Designing a minibinder against inorganic pyrophosphatase Ppa

The target was the bacterial inorganic pyrophosphatase Ppa, or possibly one domain of it. Its site centred on an exposed strand running from about Arg91 to Glu105, with hydrophobic side chains such as Phe30, Tyr58 and Phe60 nearby and a more polar patch around His37, Asp40 and Lys43.

Target sequence: MITTSLEKIGNKEIAAYERPKNLRATSVPFTGSPRNHPIDTEKIQLVTDAFSRLAAYYEFRADDIAFIEELASLVDPEGEVAPMVRVWVKRSSIGLRAFPFLVDEPKMSDQES

Starting binder sequence: MRREYHRLEIFFSDEDLTEEEALERAREVLAEYLRDNPDLSPVPGARLRGGEVEDIEVEVPER

Predicted starting complex, target first:
């Protein structure tokens, strides 16, 4: 799915075989574990910690991605394998980074009633 | 009691976008995110802010 979307955006010759030569000038790299968007097939998520439930993640439109590099996969202690990539996103793009986090309620420390 | 919050950063690097265009596109991104995450709501008073660096925070409820 991610590969199919990149082929449609018109950089298929370069993305399929060669790294673009001007990539640093025209794009910004992001590293993480790719995850299909649960709702929108035109988007991908890039998770910053593949084994954490509350990891921060990026969302990008596939059309905004100029190039993807495969990196060495991560393996957790249970043997699960997480793919890793570097995603080069065009500088004219808009993206989102989400930071899920938990906050404990601060006022319950002294009372039990 | 633990509460889950999401801090969102909406970022862009297109130097040719006007502030109004950037905010309009950012509103679309936020709306899509909220649609995809129906258990989340903007904190009352939260706003998208343009410029260099800012995020939208969900405020901690007073309870």
């Amino acid at each position: 799915m991610i590969t199919t979307s990149l082929e449609k955006i018109g950089n298929k010759e370069i993305a399929a075989y060669e790294r673009p030569k001007n990539l640093r000038a025209t794009s910004v790299p992001f590293t993480g574990s790719p995850r299909n968007h649960p709702i929108d097939t035109e988007k991908i998520q890039l998770v910053t910690d593949a084994f954490s439930r509350l990891a921060a993640y990026y969302e990008f439109r596939a059309d905004d991605i100029a190039f993807i590099e495969e990196l060495a996969s991560l393996v957790d202690p249970e043997g699960e394998v997480a793919p890793m990539v570097r995603v080069w996103v065009k500088r004219s793009s808009i993206g989102l980074r989400a930071f899920p986090f938990l906050v404990d309620e601060p006022k319950m420390s002294d009372q039990e009633s | 009691m633990r509460r889950e919050y999401h801090r969102l950063e909406i970022f862009f690097s297109d130097e040719d976008l006007t502030e109004e265009e950037a905010l309009e596109r950012a509103r679309e991104v936020l709306a899509e995110y909220l649609r995809d995450n129906p258990d989340l709501s903007p904190v009352p008073g939260a706003r998208l802010r343009g410029g260099e660096v800012e995020d939208i925070e969900v405020e901690v409820p007073e309870r």

The 63-residue binder paired its first strand with that target strand through backbone hydrogen bonds, while its first helix lay against the neighbouring surface. All structures and binding outcomes here were computed rather than measured. Each design was compared with the parent sequence, meaning the best one so far, and replacements always refer to the binder.

What happened to predicted binding with E4D, L8I, I10M and Y33M was that it fell sharply. In the parent sequence, the three strand residues had touched target Leu102, Ala98, Ile94 and Leu96, and helix residue Tyr33 had hydrogen-bonded to target Tyr57. Methionine lacks the hydroxyl for that bond, but no reliable complex emerged to show which replacement mattered.

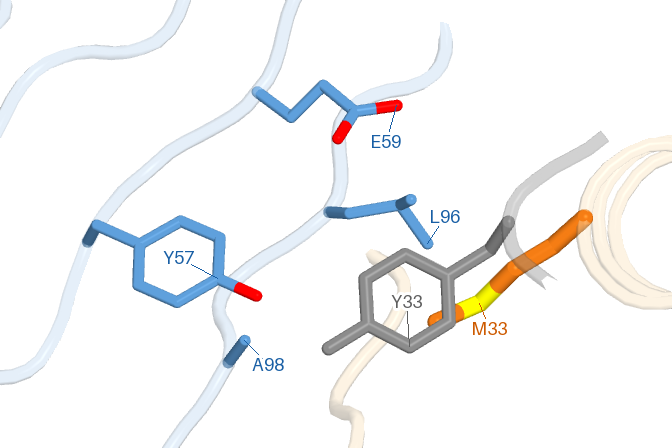
Y33M beside target Tyr57, Glu59, Leu96 and Ala98, with the old side chain gray, the new one orange and target residues blue. These views use one predicted model apiece and draw its polar contacts as dashes; a bond that most other predictions lack is treated as absent in the text.

For M1F, L8Y, E9M and A26L, the prediction was much weaker binding. Binder Glu9 had formed a salt bridge with target Arg97, which methionine cannot do, and the replacements at strand position 8 and helix position 26 added bulk near target Ala98 and Ile94. Crowding was plausible, though the pose was too uncertain to tell.

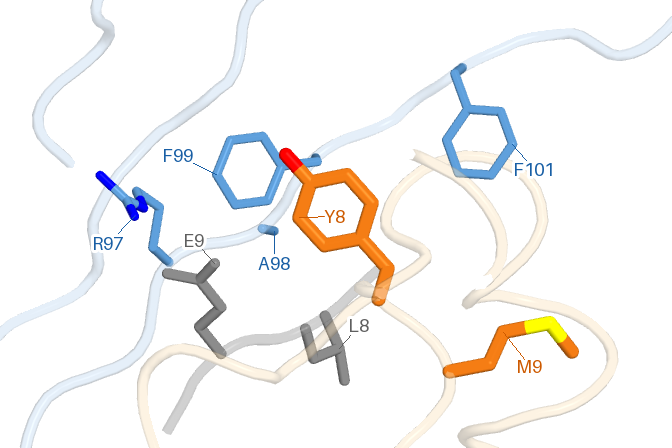
E9M and L8Y, laid onto the earlier pose, near target Arg97, Ala98 and Phe99.

The design with E4F, E9F, F11Y and S13A seemed to hurt modelled binding badly. Binder Phe11 had sat among target Phe30, Tyr58 and Phe60, where an added hydroxyl might be hard to accommodate, and alanine removed the hydroxyl of Ser13, which had bonded to the backbone of target Arg91. No dependable pose was available to test either idea.

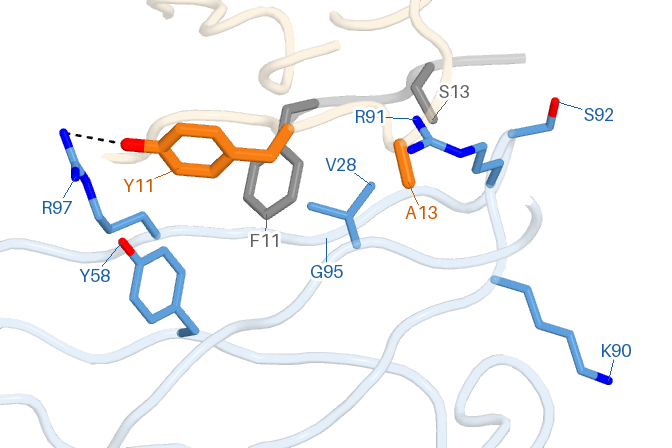
F11Y and S13A with target Tyr58, Arg91, Ser92 and Gly95.

With L8M, R25L and V29F, predicted binding went down. On the binder's helix, Phe29 reached target Ile94 as well as Leu96, but Leu25 only grazed Ile94, where arginine had rested. Binder Met8 touched target Leu96 instead of Ala98. Elsewhere, some hydrogen bonds formed, while binder Asp14 lost its backbone bond to target Arg91 and binder Glu32 its salt bridge to target Lys43.

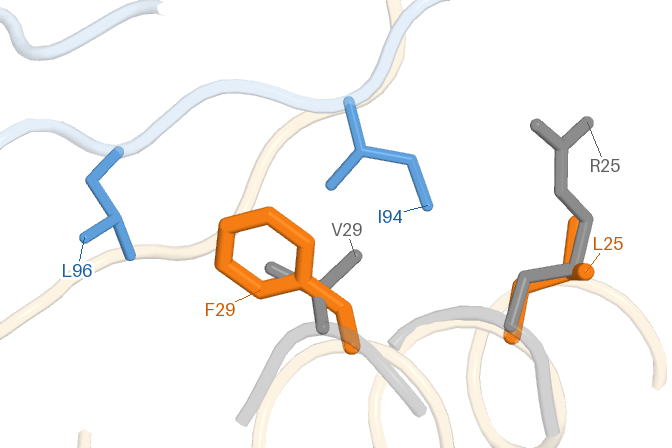
V29F and R25L near target Ile94 and Leu96, with the old binder laid onto the new pose.

The computed verdict on R7V, E9A and F11T was a large loss of binding, without a trustworthy pose. All three replacements shortened strand side chains: binder Arg7 and Glu9 had lain against target Phe99, and Phe11 had reached the aromatic cluster. Together they may have removed too much contact surface.

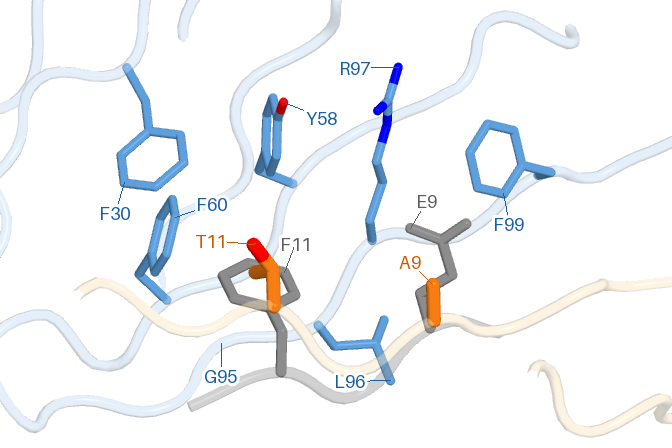
F11T and E9A with target Phe30, Tyr58, Phe60, Arg97 and Phe99.

L8Y, D14E and R25L appeared to damage predicted binding severely. Binder Asp14, in the loop after the first strand, had contacted target Arg91 and Ser92, and glutamate kept its charge while lengthening it. The other replacements altered residues facing target Ala98 and Ile94. The complex could not be placed reliably, so the cause stayed open.

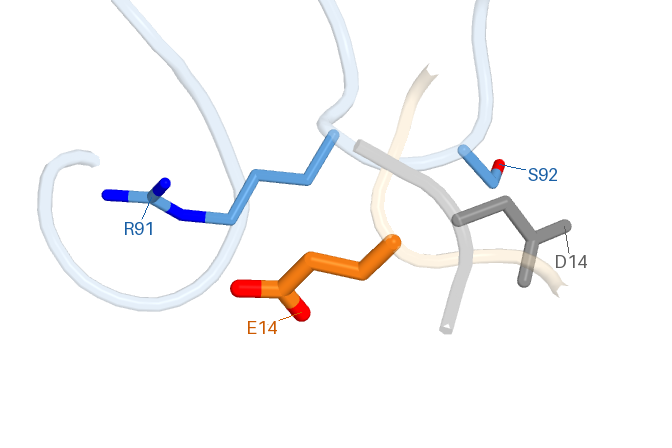
D14E beside target Arg91 and Ser92.

When D36K and V60M were introduced, predicted binding dropped. Binder Asp36, on the helix, had hydrogen-bonded to target His37 and touched Ile39. Lysine traded these for a salt bridge with target Asp40, while binder position 60 made no lasting contact. Binder Asp14 also lost its backbone bond, so a new charge pair evidently did not guarantee a net gain.

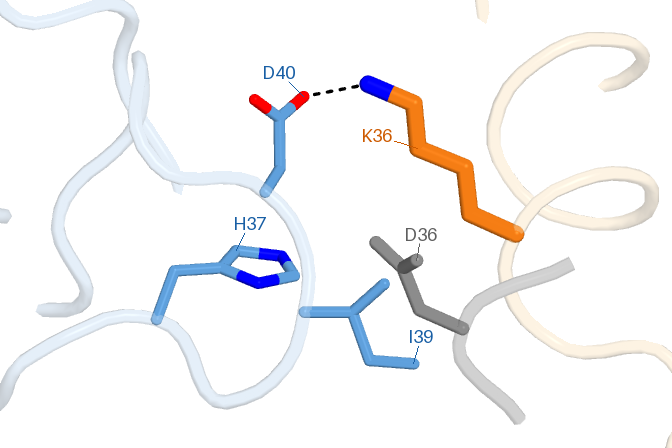
D36K with target His37, Ile39 and Asp40.

For S13I alone, the prediction was stronger binding. Serine, at the end of the binder's first strand, had touched only target Arg91. Isoleucine reached target Val28, Phe30 and Val89 and formed backbone hydrogen bonds with Ser92 and Ser93, although binder Asp14 lost its own. A branched hydrophobic side chain probably both covered this nonpolar patch and steadied the strand. This design became the parent sequence.

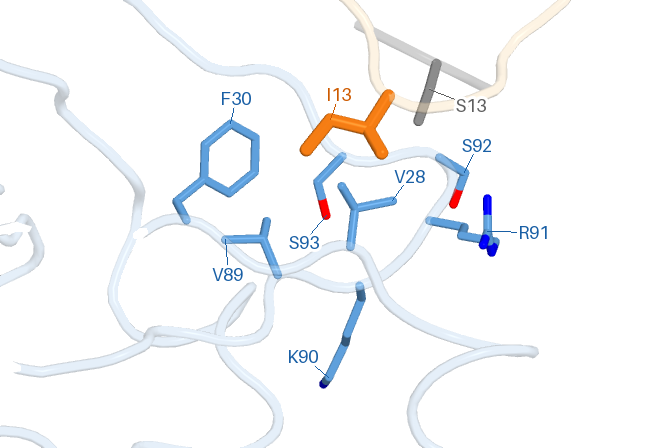
S13I among target Val28, Phe30, Val89, Ser92 and Ser93.

R3E, D14K and Y33E seemed to weaken modelled binding greatly, leaving no credible pose. In the parent sequence, binder Arg3 and Asp14 formed salt bridges with target Glu105 and Arg91, so both reversals would bring like charges together. Y33E also put an acid where the ring had touched target Glu59 and Leu96. Repulsion was a reasonable inference.

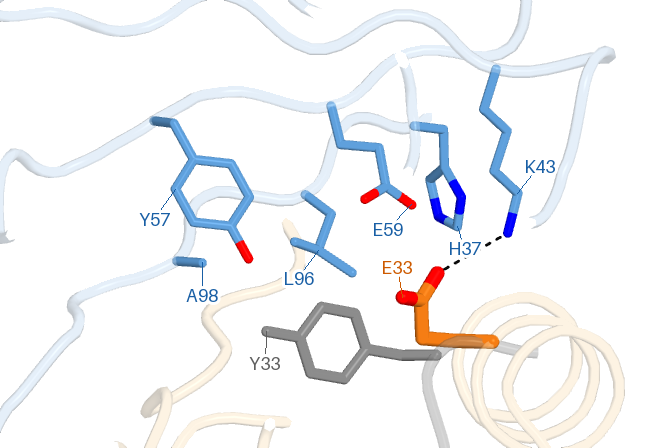
Y33E near target Tyr57, Glu59, Leu96 and Ala98.

What I10T and D14E did to predicted binding was to lower it steeply. Binder Ile10 had only brushed target Ile94, Gly95 and Leu96, and glutamate could in principle have kept the salt bridge of Asp14 to target Arg91. No convincing complex was obtained, and the old contacts did not explain so large a loss.

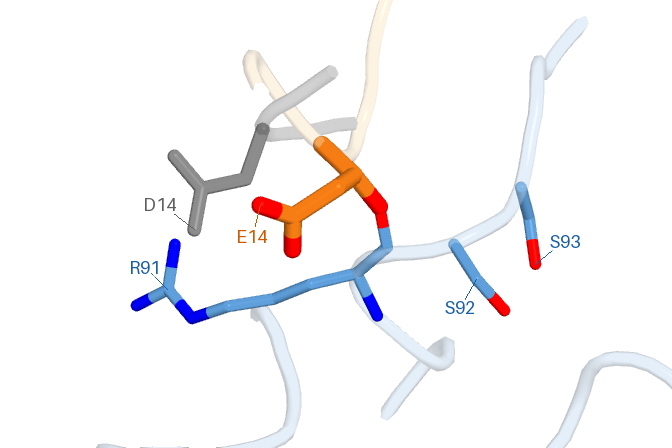
D14E with target Arg91, Ser92 and Ser93.

The call on M1H, H6R, E9T and E15R was enhanced predicted binding. Binder His1 and Thr9 kept the backbone bonds to target Glu105 and Arg97, Arg6 touched target Ala98 instead of Pro100, and Arg15 left target Ser92. Threonine favors strands, which might have helped, but the contacts singled out no cause. All four replacements were carried forward.

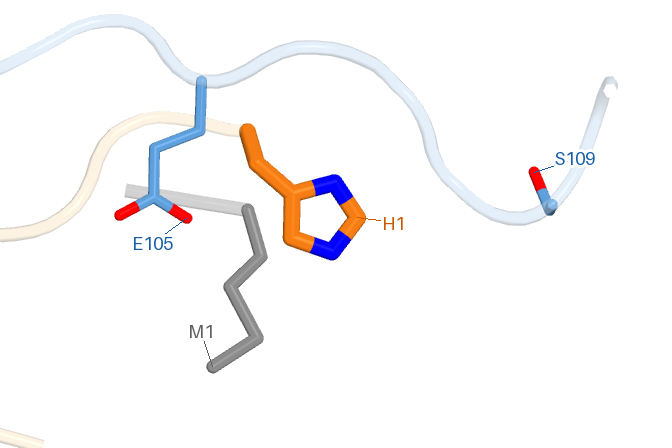
M1H near target Glu105 and Ser109.

R6F, L8V and F11M looked very harmful to computed binding. Binder Phe6 and Val8 left target Ala98 for Pro100 and Leu96, respectively, while Met11 retained the partners of phenylalanine. Binder Ile10 lost target Ile94, and binder Ile13 lost target Arg91. These modest shifts did not account for the size of the drop.

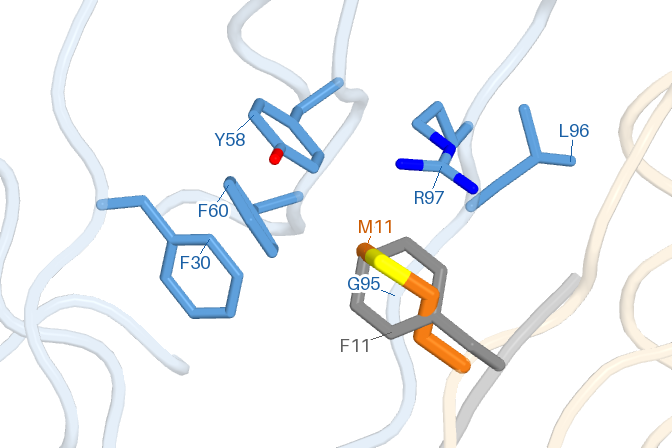
F11M among target Phe30, Tyr58, Phe60 and Leu96.

With R7E, V53D and P61R, predicted binding went up. Binder Glu7 kept the backbone bond to target Phe99 but gave up arginine's contact with Phe101, and the other two positions had no persistent target contact before or after. Some hydrophobic contacts with target Ile94 and Leu96 disappeared, so the interface offered no clear explanation. This design became the parent sequence.

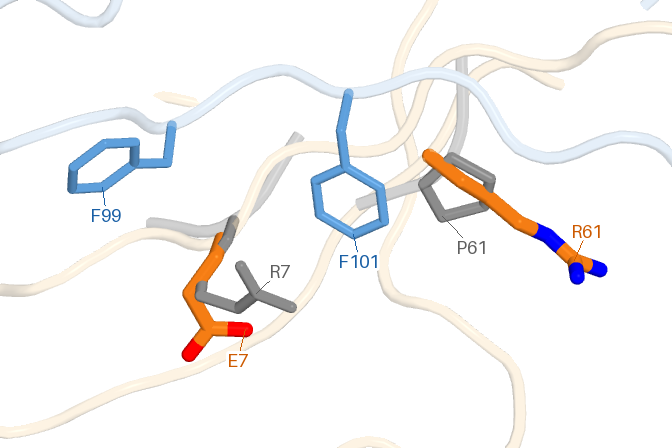
R7E and P61R, shown with target Phe99 and Phe101.

For R2N, F12I and I13L, the prediction was essentially unchanged binding. Binder Asn2 lost arginine's salt bridge to target Asp104, and Ile12 still touched target Ile94. Binder Leu13 no longer reached target Val28 or Phe30, but kept Val89 and the backbone bonds to Ser92 and Ser93, suggesting that either aliphatic residue could support the pairing. The parent sequence was retained.

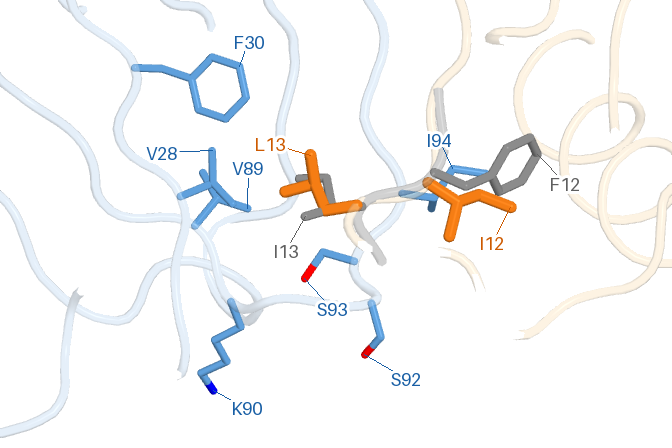
I13L and F12I with target Val28, Phe30, Val89 and Ile94.

F11P alone seemed to cut modelled binding drastically. Proline kept a backbone bond with target Gly95 and still touched Leu96, but lost the ring's contacts with target Phe30, Tyr58 and Phe60. It also lacks an amide hydrogen and fits poorly within strands, so backbone strain may have compounded the lost packing.

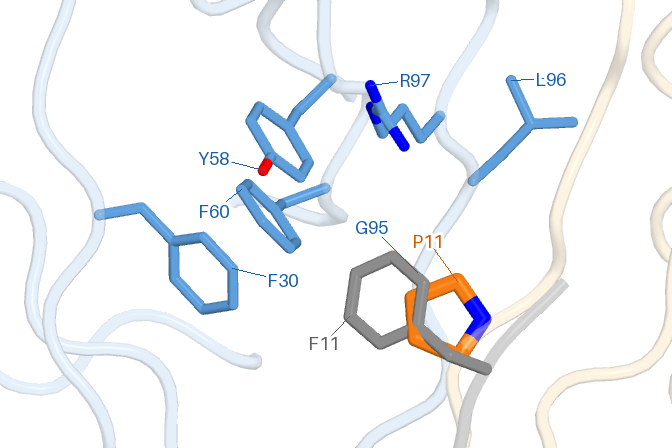
F11P with target Phe30, Tyr58, Phe60, Gly95 and Leu96.

What happened with F11L and D36L was that predicted binding rose. Binder Leu11 gave up target Phe30 and Phe60 but held Tyr58, Leu96 and the backbone bond to Gly95. Binder Leu36 lost a hydrogen bond to target His37, but removed an acid from beside target Asp40 and lay against His37, Ile39, Asp40 and Lys43. Less repulsion and broader packing may have helped, though neither replacement was tested alone. Both were kept.

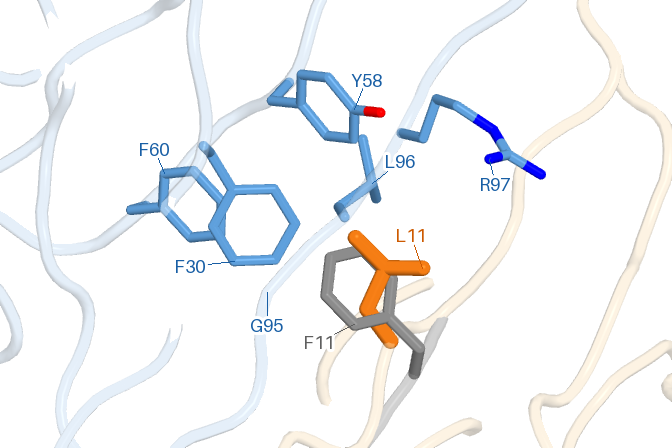
F11L among target Phe30, Tyr58, Phe60, Gly95 and Leu96.

That design was the best overall, with a confidently modelled interface and far better predicted binding than the start. It carried M1H, H6R, R7E, E9T, F11L, S13I, E15R, D36L, V53D and P61R.

Final binder sequence: HRREYRELTILFIDRDLTEEEALERAREVLAEYLRLNPDLSPVPGARLRGGEDEDIEVEVRER

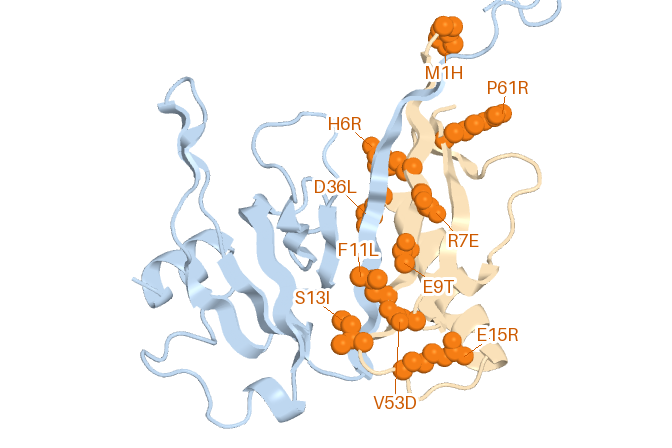
The final complex, with the target pale blue, the binder pale orange and side chains that differ from the start as orange spheres.

Taken together, the predictions favored a binder strand paired with the target from Ser92 to Glu105, through backbone bonds at binder positions 1, 3, 5, 7, 9, 11 and 13. The clearest preference was for a bulky aliphatic residue at position 13, facing target Val28, Phe30 and Val89. Position 11 accepted phenylalanine or leucine against target Tyr58 and Leu96, although methionine appeared in a much poorer design, so hydrophobicity was no guarantee. On the helix, the best design placed leucine at position 36, beside target Ile39 and Asp40, and kept Tyr33 bonded to target Tyr57.

The predictions argued most directly against proline at position 11. More tentatively, they favored keeping binder Arg3 and Asp14 opposite target Glu105 and Arg91, and leaving binder Leu8, Ile10 and Tyr33 alone, since every design that altered these fared worse, though always with other replacements present.